# Reshaping a minibinder for an HxlR family regulator

The target was a DNA-binding HxlR family transcriptional regulator from Acidobacteriaceae, or possibly one domain of it: MDDLKDEAARKPNRMQRDPNQRVGAQNVDSGYNRRASLSIDVLFQSKWRVQILCAMRPGPVRLGQLARLIPGASKKMLTQNLRKLEVDGIIVREDLSEIVLHIEYGLKDEVRDSVCALLDHLAEWGGSYLSQSRTDKE

The starting design was a 77-residue minibinder: SMTLADYLEQLLNAVEGDYGPEDTELVFKQTGEAFKGHPKVQALVAKAKKLAAEGNVSDEGIEEFRQEVEEVLAESQ

Predicted starting complex, target first:
């Protein structure tokens, strides 16, 4: 994750080294790559995170609803991924119990619009890719 | 305090997978302890444990369990 620091960093005094430390001009590409890669670490680290987030687009869900929407994932895998998403600040776990235990999971309000917009772009791209792939085979 | 209907609602929610593993076990324990002398509730707890251990319970399995819960509730009134 930190390979961009291996580009020629250094701070000698009165030396000596060539002028390869022009950091500003090169940071545009490395900064972009880092920001794009961050989304992978937070939102796409496992195939389950994307499916979980898609299931929460319409609103909050209970764990059982999520398990039925994502039948390939065990309950253990779902709870592990839900915990990581909560720690990362993407979802909230709400304890709505009064007499009977009732837990819901939903997108955190602060990120809901941006996460949903990203998912919409992913769905649009995937749909276009599939359509072009089938057309190219003709 | 919780009624029989409240305990059985939690049992059904556990079968539907709505609780994590620790809460699921707690619901089974609390219901079993609250109704030690109730053979039909004990049978429901045993069946719920079996269904939860299977993982992804089918919609048909959930509906069958719901009907059994409703039968026990109807008999208790």
């Amino acid at each position: 994750m930190d390979d961009l620091k291996d580009e020629a960093a250094r701070k000698p005094n009165r030396m000596q080294r060539d002028p390869n430390q022009r950091v500003g001009a090169q940071n545009v590409d490395s900064g972009y790559n880092r920001r794009a890669s961050l989304s992978i670490d937070v939102l796409f680290q496992s195939k389950w995170r994307v499916q979980i987030l898609c299931a929460m687009r319409p609103g909050p869900v209970r764990l059982g609803q999520l398990a039925r929407l994502i039948p390939g994932a065990s309950k253990k895998m779902l709870t592990q991924n839900l915990r990581k998403l909560e720690v990362d600040g993407i979802i909230v776990r709400e304890d709505l119990s009064e007499i009977v235990l009732h837990i819901e999971y939903g997108l955190k309000d602060e990120v809901r619009d941006s996460v949903c917009a990203l998912l919409d772009h992913l769905a649009e791209w995937g749909g276009s890719y599939l359509s072009q792939s089938r057309t190219d085979k003709e | 305090s919780m009624t029989l209907a409240d305990y059985l609602e939690q049992l059904l929610n556990a079968v539907e997978g709505d609780y994590g593993p620790e809460d699921t076990e707690l619901v089974f324990k609390q219901t079993g302890e609250a109704f030690k002398g109730h053979p039909k509730v004990q049978a429901l707890v045993a069946k719920a444990k079996k269904l939860a251990a299977e993982g992804n319970v089918s919609d048909e399995g959930i509906e069958e369990f719901r009907q059994e819960v409703e039968e026990v509730l109807a008999e208790s009134q």

The site combined a hydrophobic target loop (Ile99, Val100 and Leu101) with a basic surface that included Arg62, Arg68 and Lys75. The binder laid its first helix against the hydrophobic residues, while the loop leading into its second helix made hydrogen bonds to the target's backbone. A later binder loop reached the target's Pro71.

All structures and outcomes described here were predicted by a model, and none came from an experiment. Each mutant was compared with the parent sequence, meaning the best design up to that point.

## The central loop and its flanking helices

Y19Q+D23S was predicted to bind much more weakly. In the parent, the binder's loop residue Tyr19 rested against the target's Leu101 and hydrogen-bonded to its backbone, while Asp23 met the same leucine from helix 2. The mutant could not be placed reliably on the target. Smaller polar side chains may have covered the leucine poorly.

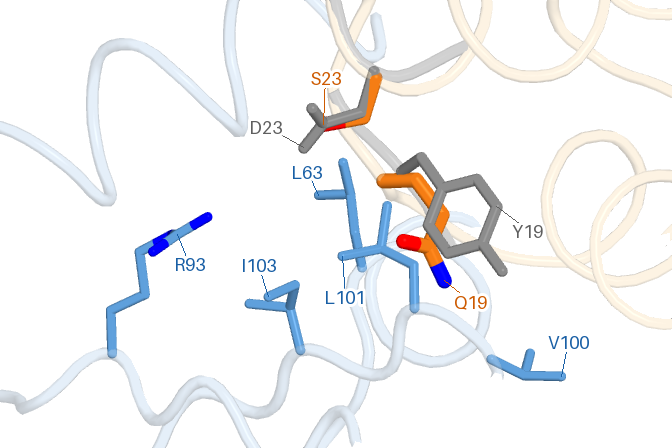
Y19Q+D23S laid onto the parent's pose, with old side chains in gray, new ones in orange and target residues, including Val100 and Leu101, in blue. Each close-up shows one of several predicted models, with close polar atoms joined by dashes; the text goes by what most predictions agree on, which may be fewer bonds.

E16T+D18W came out far behind in the prediction. The binder's Asp18, in the central loop, had formed a salt bridge with the target's Arg62 and a hydrogen bond to the backbone of Gly64. Glu16, in helix 1, had bonded to target Arg68 through its own backbone. No dependable binding mode remained, plausibly because tryptophan is bulky and cannot replace an aspartate's charge.

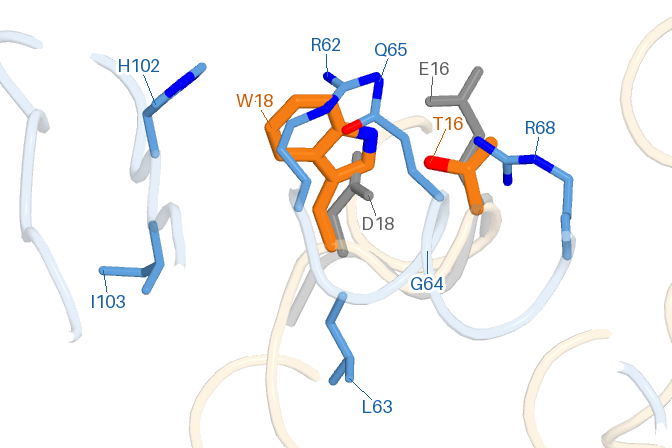
E16T+D18W overlaid on the parent's pose beside target Arg62, Gly64 and Arg68.

D18Y+Y19I was expected to hurt badly. It removed both the acid that paired with target Arg62 and the aromatic ring beside target Leu101, and the binder's position became uncertain. Having a tyrosine one place earlier in the loop was apparently no substitute.

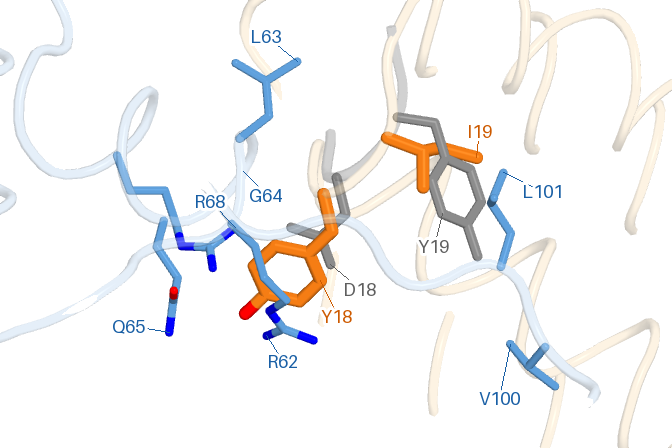
D18Y+Y19I superimposed on the parent's pose near target Arg62, Gly64 and Leu101.

N13D+D23E was computed to be strongly unfavorable. The binder's Asn13, in helix 1, had only grazed target Val100 and Leu101, and Asp23 had leaned on that leucine. Both substitutions were chemically modest, yet the model found no convincing arrangement for the complex. The old contacts did not explain so large a loss.

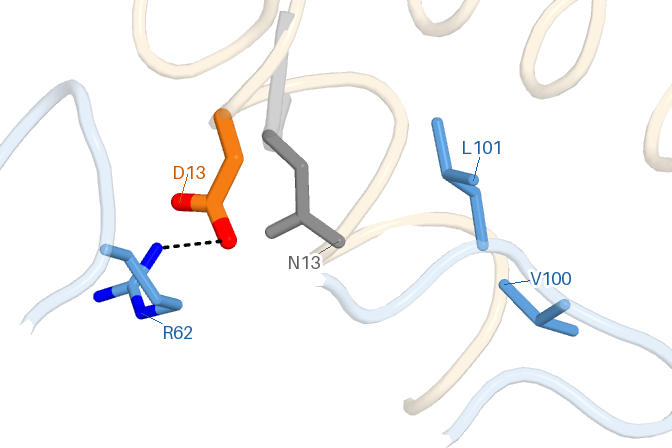
N13D with target Arg62, Val100 and Leu101.

## Helix 1 and the outer loop

E9K+G55D came out ahead in the prediction. In helix 1, Lys9 lay against target Val100 as the glutamate had, which fits with both side chains having a nonpolar stem. In the outer loop, Asp55 brushed target Lys75, where glycine had made no lasting contact. A weak charge attraction may have contributed, but the contacts changed too little to show a cause. Both substitutions entered the parent sequence.

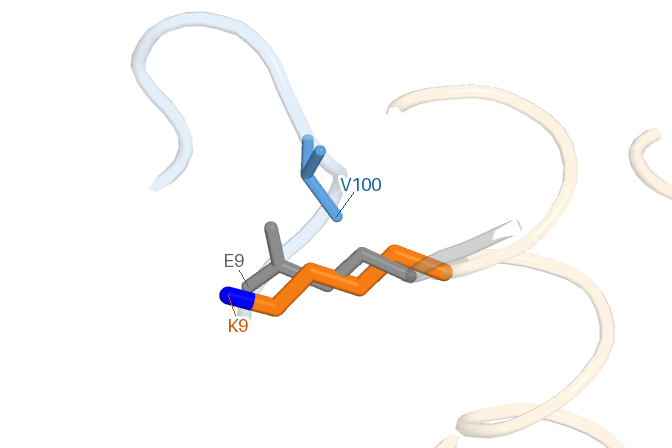
E9K beside target Val100.

D6S+D55A was predicted to destabilize the complex. The binder's Asp6, early in helix 1, had sat against target Ile99 and Val100, which the shorter serine scarcely reached. Ala55 also gave up the faint contact with target Lys75. Reduced coverage of the hydrophobic loop was a plausible cause.

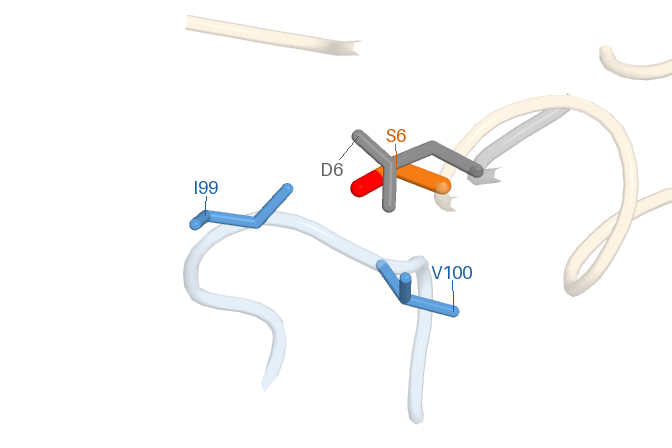
D6S next to target Ile99 and Val100.

With E16K+N56H, the binder was predicted to bind more tightly. Lys16 kept the hydrogen bond to target Arg68, which used the binder's backbone, although it brought a positive charge near target Arg62. In the outer loop, His56 lightly met target Pro71 and Ala73, where asparagine had skimmed Ala67 and Pro71. These contacts offered no clear reason for the gain. The pair was carried forward.

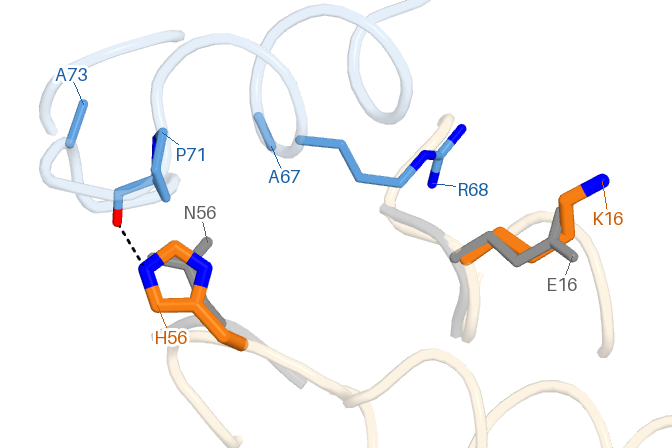
E16K+N56H with target Ala67, Arg68, Pro71 and Ala73.

Q10S+D55N was expected to hurt. From helix 1, Gln10 had pressed against target Val100 and hydrogen-bonded to the backbone of Leu101. Serine, probably too short for both jobs, kept only a slight touch on the valine. Binder position 55 shifted its marginal contact from target Ser74 to Lys75, and a hydrogen bond gained between the binder's Tyr19 backbone and Lys75 did not compensate.

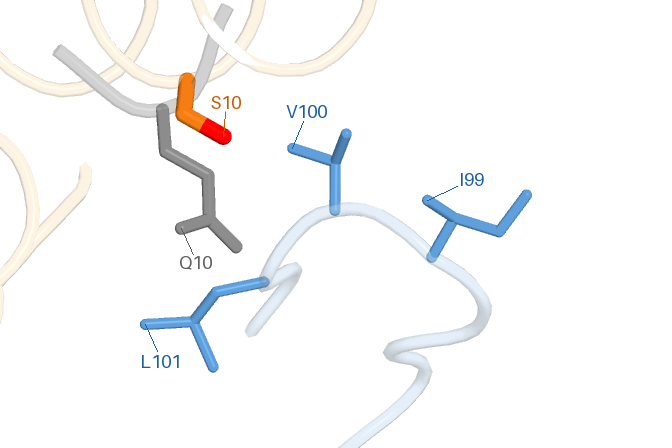
Q10S facing target Ile99, Val100 and Leu101.

## Around the target's Arg62 and Leu101

The prediction put K16R+D18T far behind the parent sequence. Arginine preserved the charge at binder position 16, but threonine removed the carboxylate that had paired with target Arg62, and the mutant had no trustworthy placement. Every replacement of Asp18 had now gone this way. That suggested a need for the aspartate, although it was never changed alone.

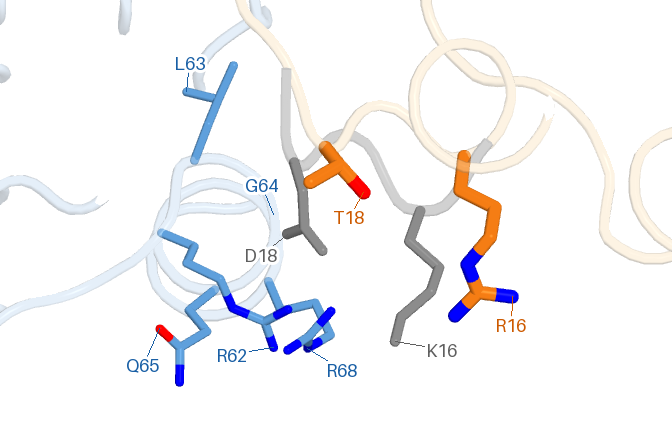
K16R+D18T near target Arg62, Gly64 and Arg68.

D23E+G32A left predicted binding about the same. In helix 2, Glu23 retained the contact with target Leu101 and the salt bridge to Arg93 that aspartate made in this parent. Position 32, on the same helix, stayed clear of the target. D23E was therefore tolerable here, despite its part in an earlier loss.

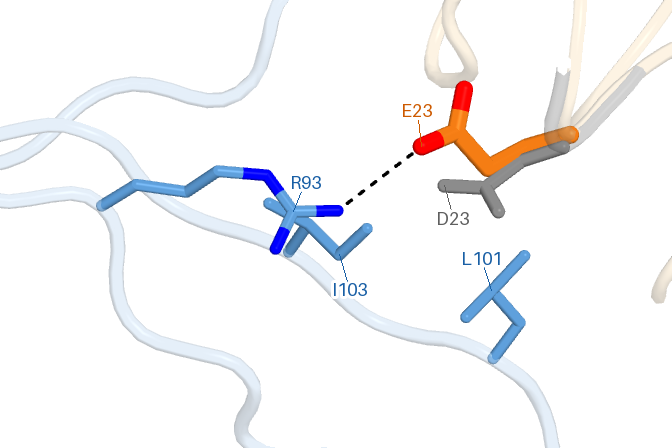
D23E beside target Arg93, Leu101 and Ile103.

## The rim near the target's Pro71

A52F+H56F was computed to be unfavorable. Phe52, in binder helix 3, settled against target Lys75 and made a backbone hydrogen bond to it, where alanine had hardly reached. Phe56 lost histidine's light contacts with target Pro71 and Ala73 and only grazed Lys75. The added contact brought no net benefit, perhaps because large nonpolar rings suited this charged rim poorly.

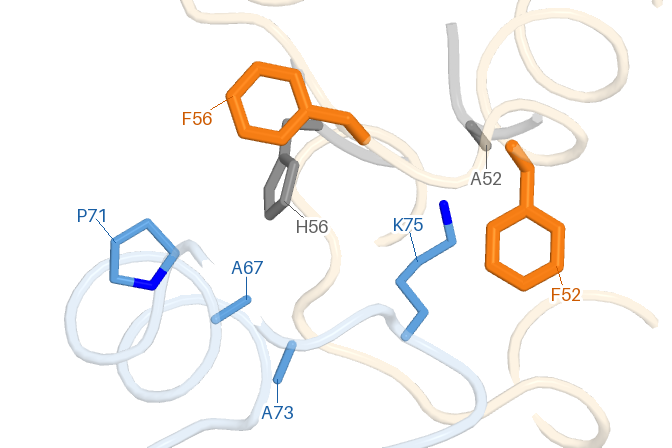
A52F+H56F with target Pro71, Ala73 and Lys75.

D55G+H56N came out roughly level in the prediction, and the parent kept Asp55 and His56. This mutant restored the starting outer loop: Gly55 lost a slight touch on target Ser74, and Asn56 skimmed Ala67 and Pro71. Elsewhere, the binder's Tyr19 backbone and Pro21 picked up contacts with target Lys75. The tie hinted that the earlier gains owed more to E9K and E16K, though these new contacts could have masked a loss.

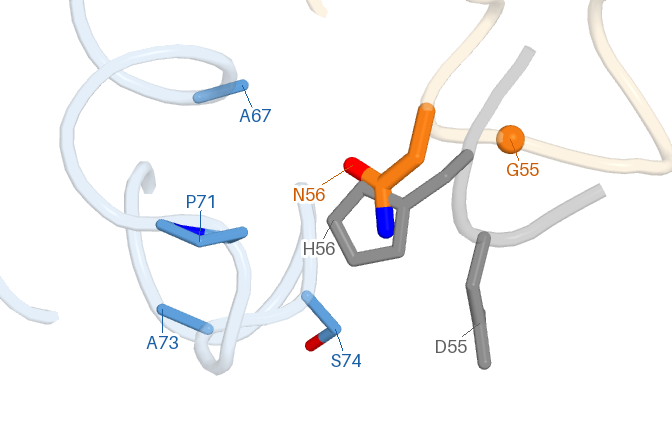
D55G+H56N near target Ala67, Pro71, Ala73 and Ser74.

## The target's arginines

N13D+G20E was predicted to stabilize the complex. The binder's Asp13 formed a salt bridge with target Arg62, where asparagine had only brushed the hydrophobic loop. In the central loop, Gly20 had made glancing contact with target Leu63 and Thr79, whereas Glu20 reached Arg83 and Arg93 to form salt bridges and hydrogen-bonded to Tyr105.

Both acids thus met complementary charges, which probably explained the gain even though binder Lys9 now sat near Arg62. Both joined the parent sequence. N13D had earlier been part of a large loss, with a different partner and parent, which shows how little one paired result says about a single substitution.

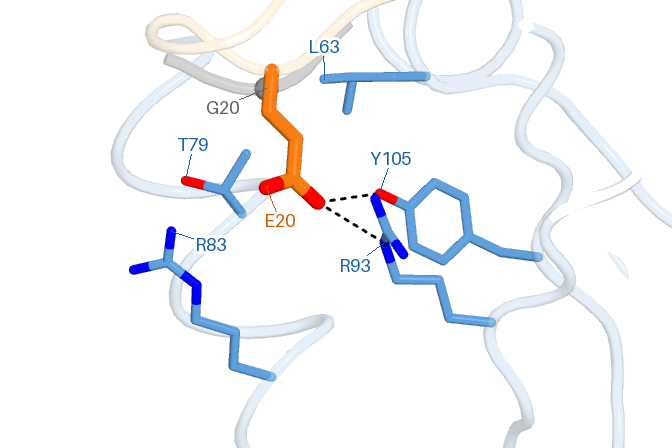
G20E among target Leu63, Thr79, Arg83, Arg93 and Tyr105.

K9E+D13P was expected to hurt severely. Glu9 still lay against target Val100, but Pro13 lost the salt bridge to Arg62. The binder also lost Asp6's contact with Val100 and a hydrogen bond from His56 to the backbone of target Pro71. Proline lacks the amide hydrogen that a helix relies on, so distortion of helix 1 could account for these wider effects.

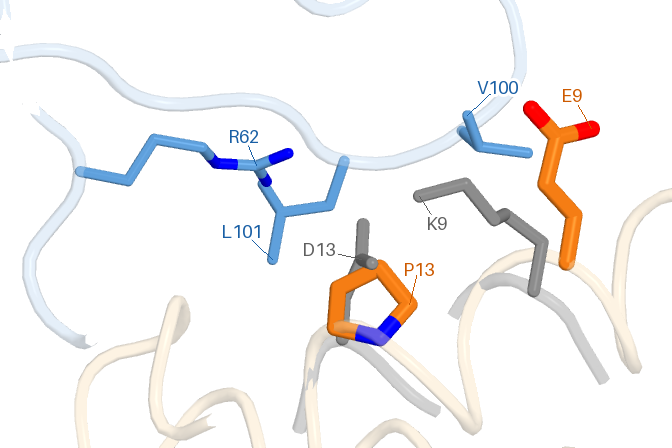
K9E+D13P with target Arg62, Val100 and Leu101.

For Y19E+D23G, the model predicted much weaker binding. Glu19 gained a salt bridge with target Arg62 and still met Leu101, but it lost tyrosine's hydrogen bond to that residue's backbone. Gly23 was left with almost no contact to the leucine. An extra charge pair apparently could not replace a close fit around Leu101.

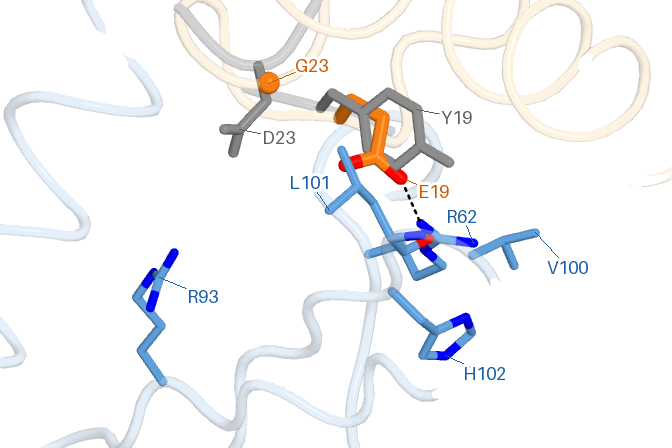
Y19E+D23G near target Arg62, Arg93 and Leu101.

## Helix 1 along the hydrophobic loop

D6H+E54R was computed to be about neutral and was not kept. His6 covered target Ile99 and Val100 as aspartate had, while binder position 54, in the outer loop, made no persistent contact with either side chain. Taken with the serine result, this suggested that reach mattered more than charge at position 6.

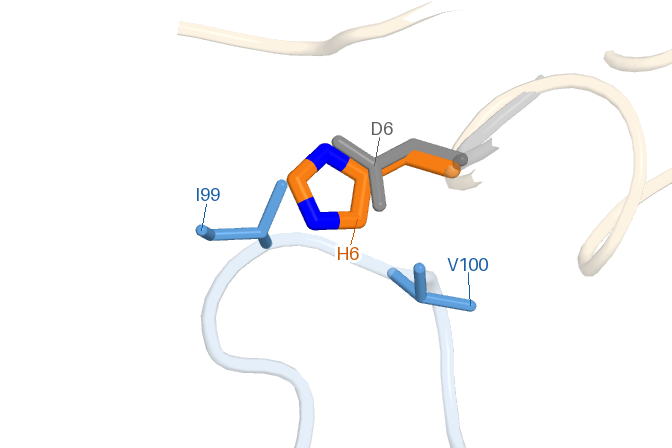
D6H against target Ile99 and Val100.

K9F+D13K fell behind in the prediction. Phe9 kept the contact with target Val100 and removed a positive charge near Arg62, but Lys13 put another there in place of the salt bridge. Although Lys13 also met Val100 and hydrogen-bonded to target His102, the binder's His56 lost its hold on Pro71. Charge reversal beside the arginine was a likely contributor.

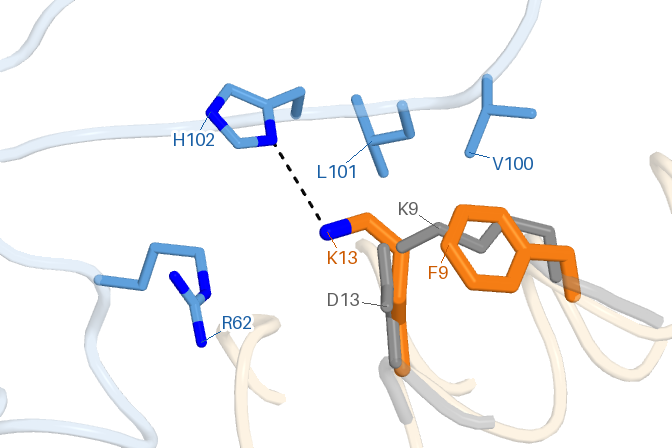
K9F+D13K with target Arg62, Val100 and His102.

Q10E+D13F was predicted to bind more weakly. Glu10 preserved glutamine's contacts with target Val100 and the Leu101 backbone. Phe13 traded the Arg62 salt bridge for contact with Val100, and binder Lys9 no longer sat close to the arginine. The lost salt bridge seemed the simplest explanation, though a cost from the new charge at position 10 could not be excluded.

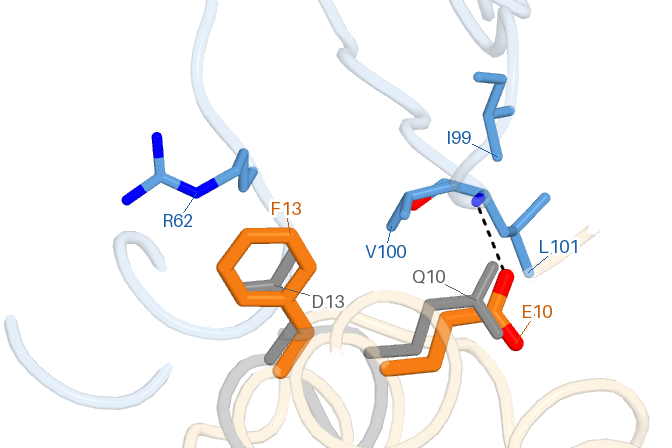
Q10E+D13F beside target Arg62, Val100 and Leu101.

## The whole interface

The best design carried E9K+N13D+E16K+G20E+G55D+N56H. It came out far ahead of the start in the prediction, with a confidently modelled interface.

Its sequence was: SMTLADYLKQLLDAVKGDYEPEDTELVFKQTGEAFKGHPKVQALVAKAKKLAAEDHVSDEGIEEFRQEVEEVLAESQ

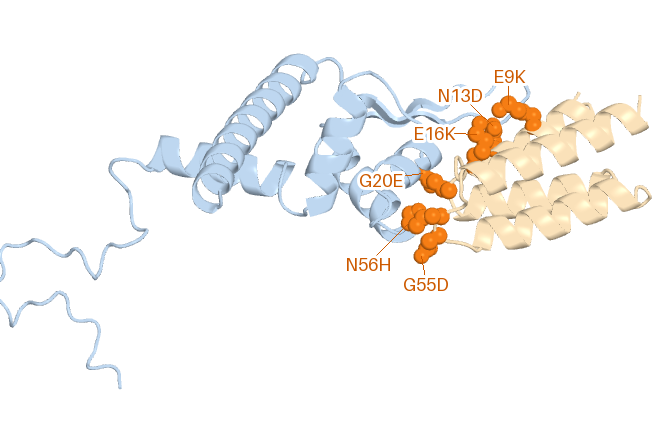
The final complex, with the target in pale blue, the binder in pale orange and side chains that differ from the start as orange spheres.

The predictions favored a central binder loop that matched the target's backbone as well as its charges. Gly17 and Asp18 bonded to the backbone of target Gly64, Asp18 paired with Arg62, and Glu20 reached Arg83, Arg93 and Tyr105. Around target Leu101, they favored tyrosine at binder position 19, supported by aspartate or glutamate at 23.

In helix 1, they favored aspartate at 13 for target Arg62 and side chains at 6, 9 and 10 long enough to cover the hydrophobic loop, with Gln10 also bonding to its backbone. Lysines at 9 and 16 accompanied gains for unclear reasons, and the outer loop seemed to matter less.

Because substitutions came in pairs, these individual preferences remain inferences. The predictions argued against replacing Asp18 or Tyr19, shortening positions 6 or 10 to serine, adding phenylalanines at the rim, and exchanging Asp13 for proline, a positive charge or a nonpolar ring.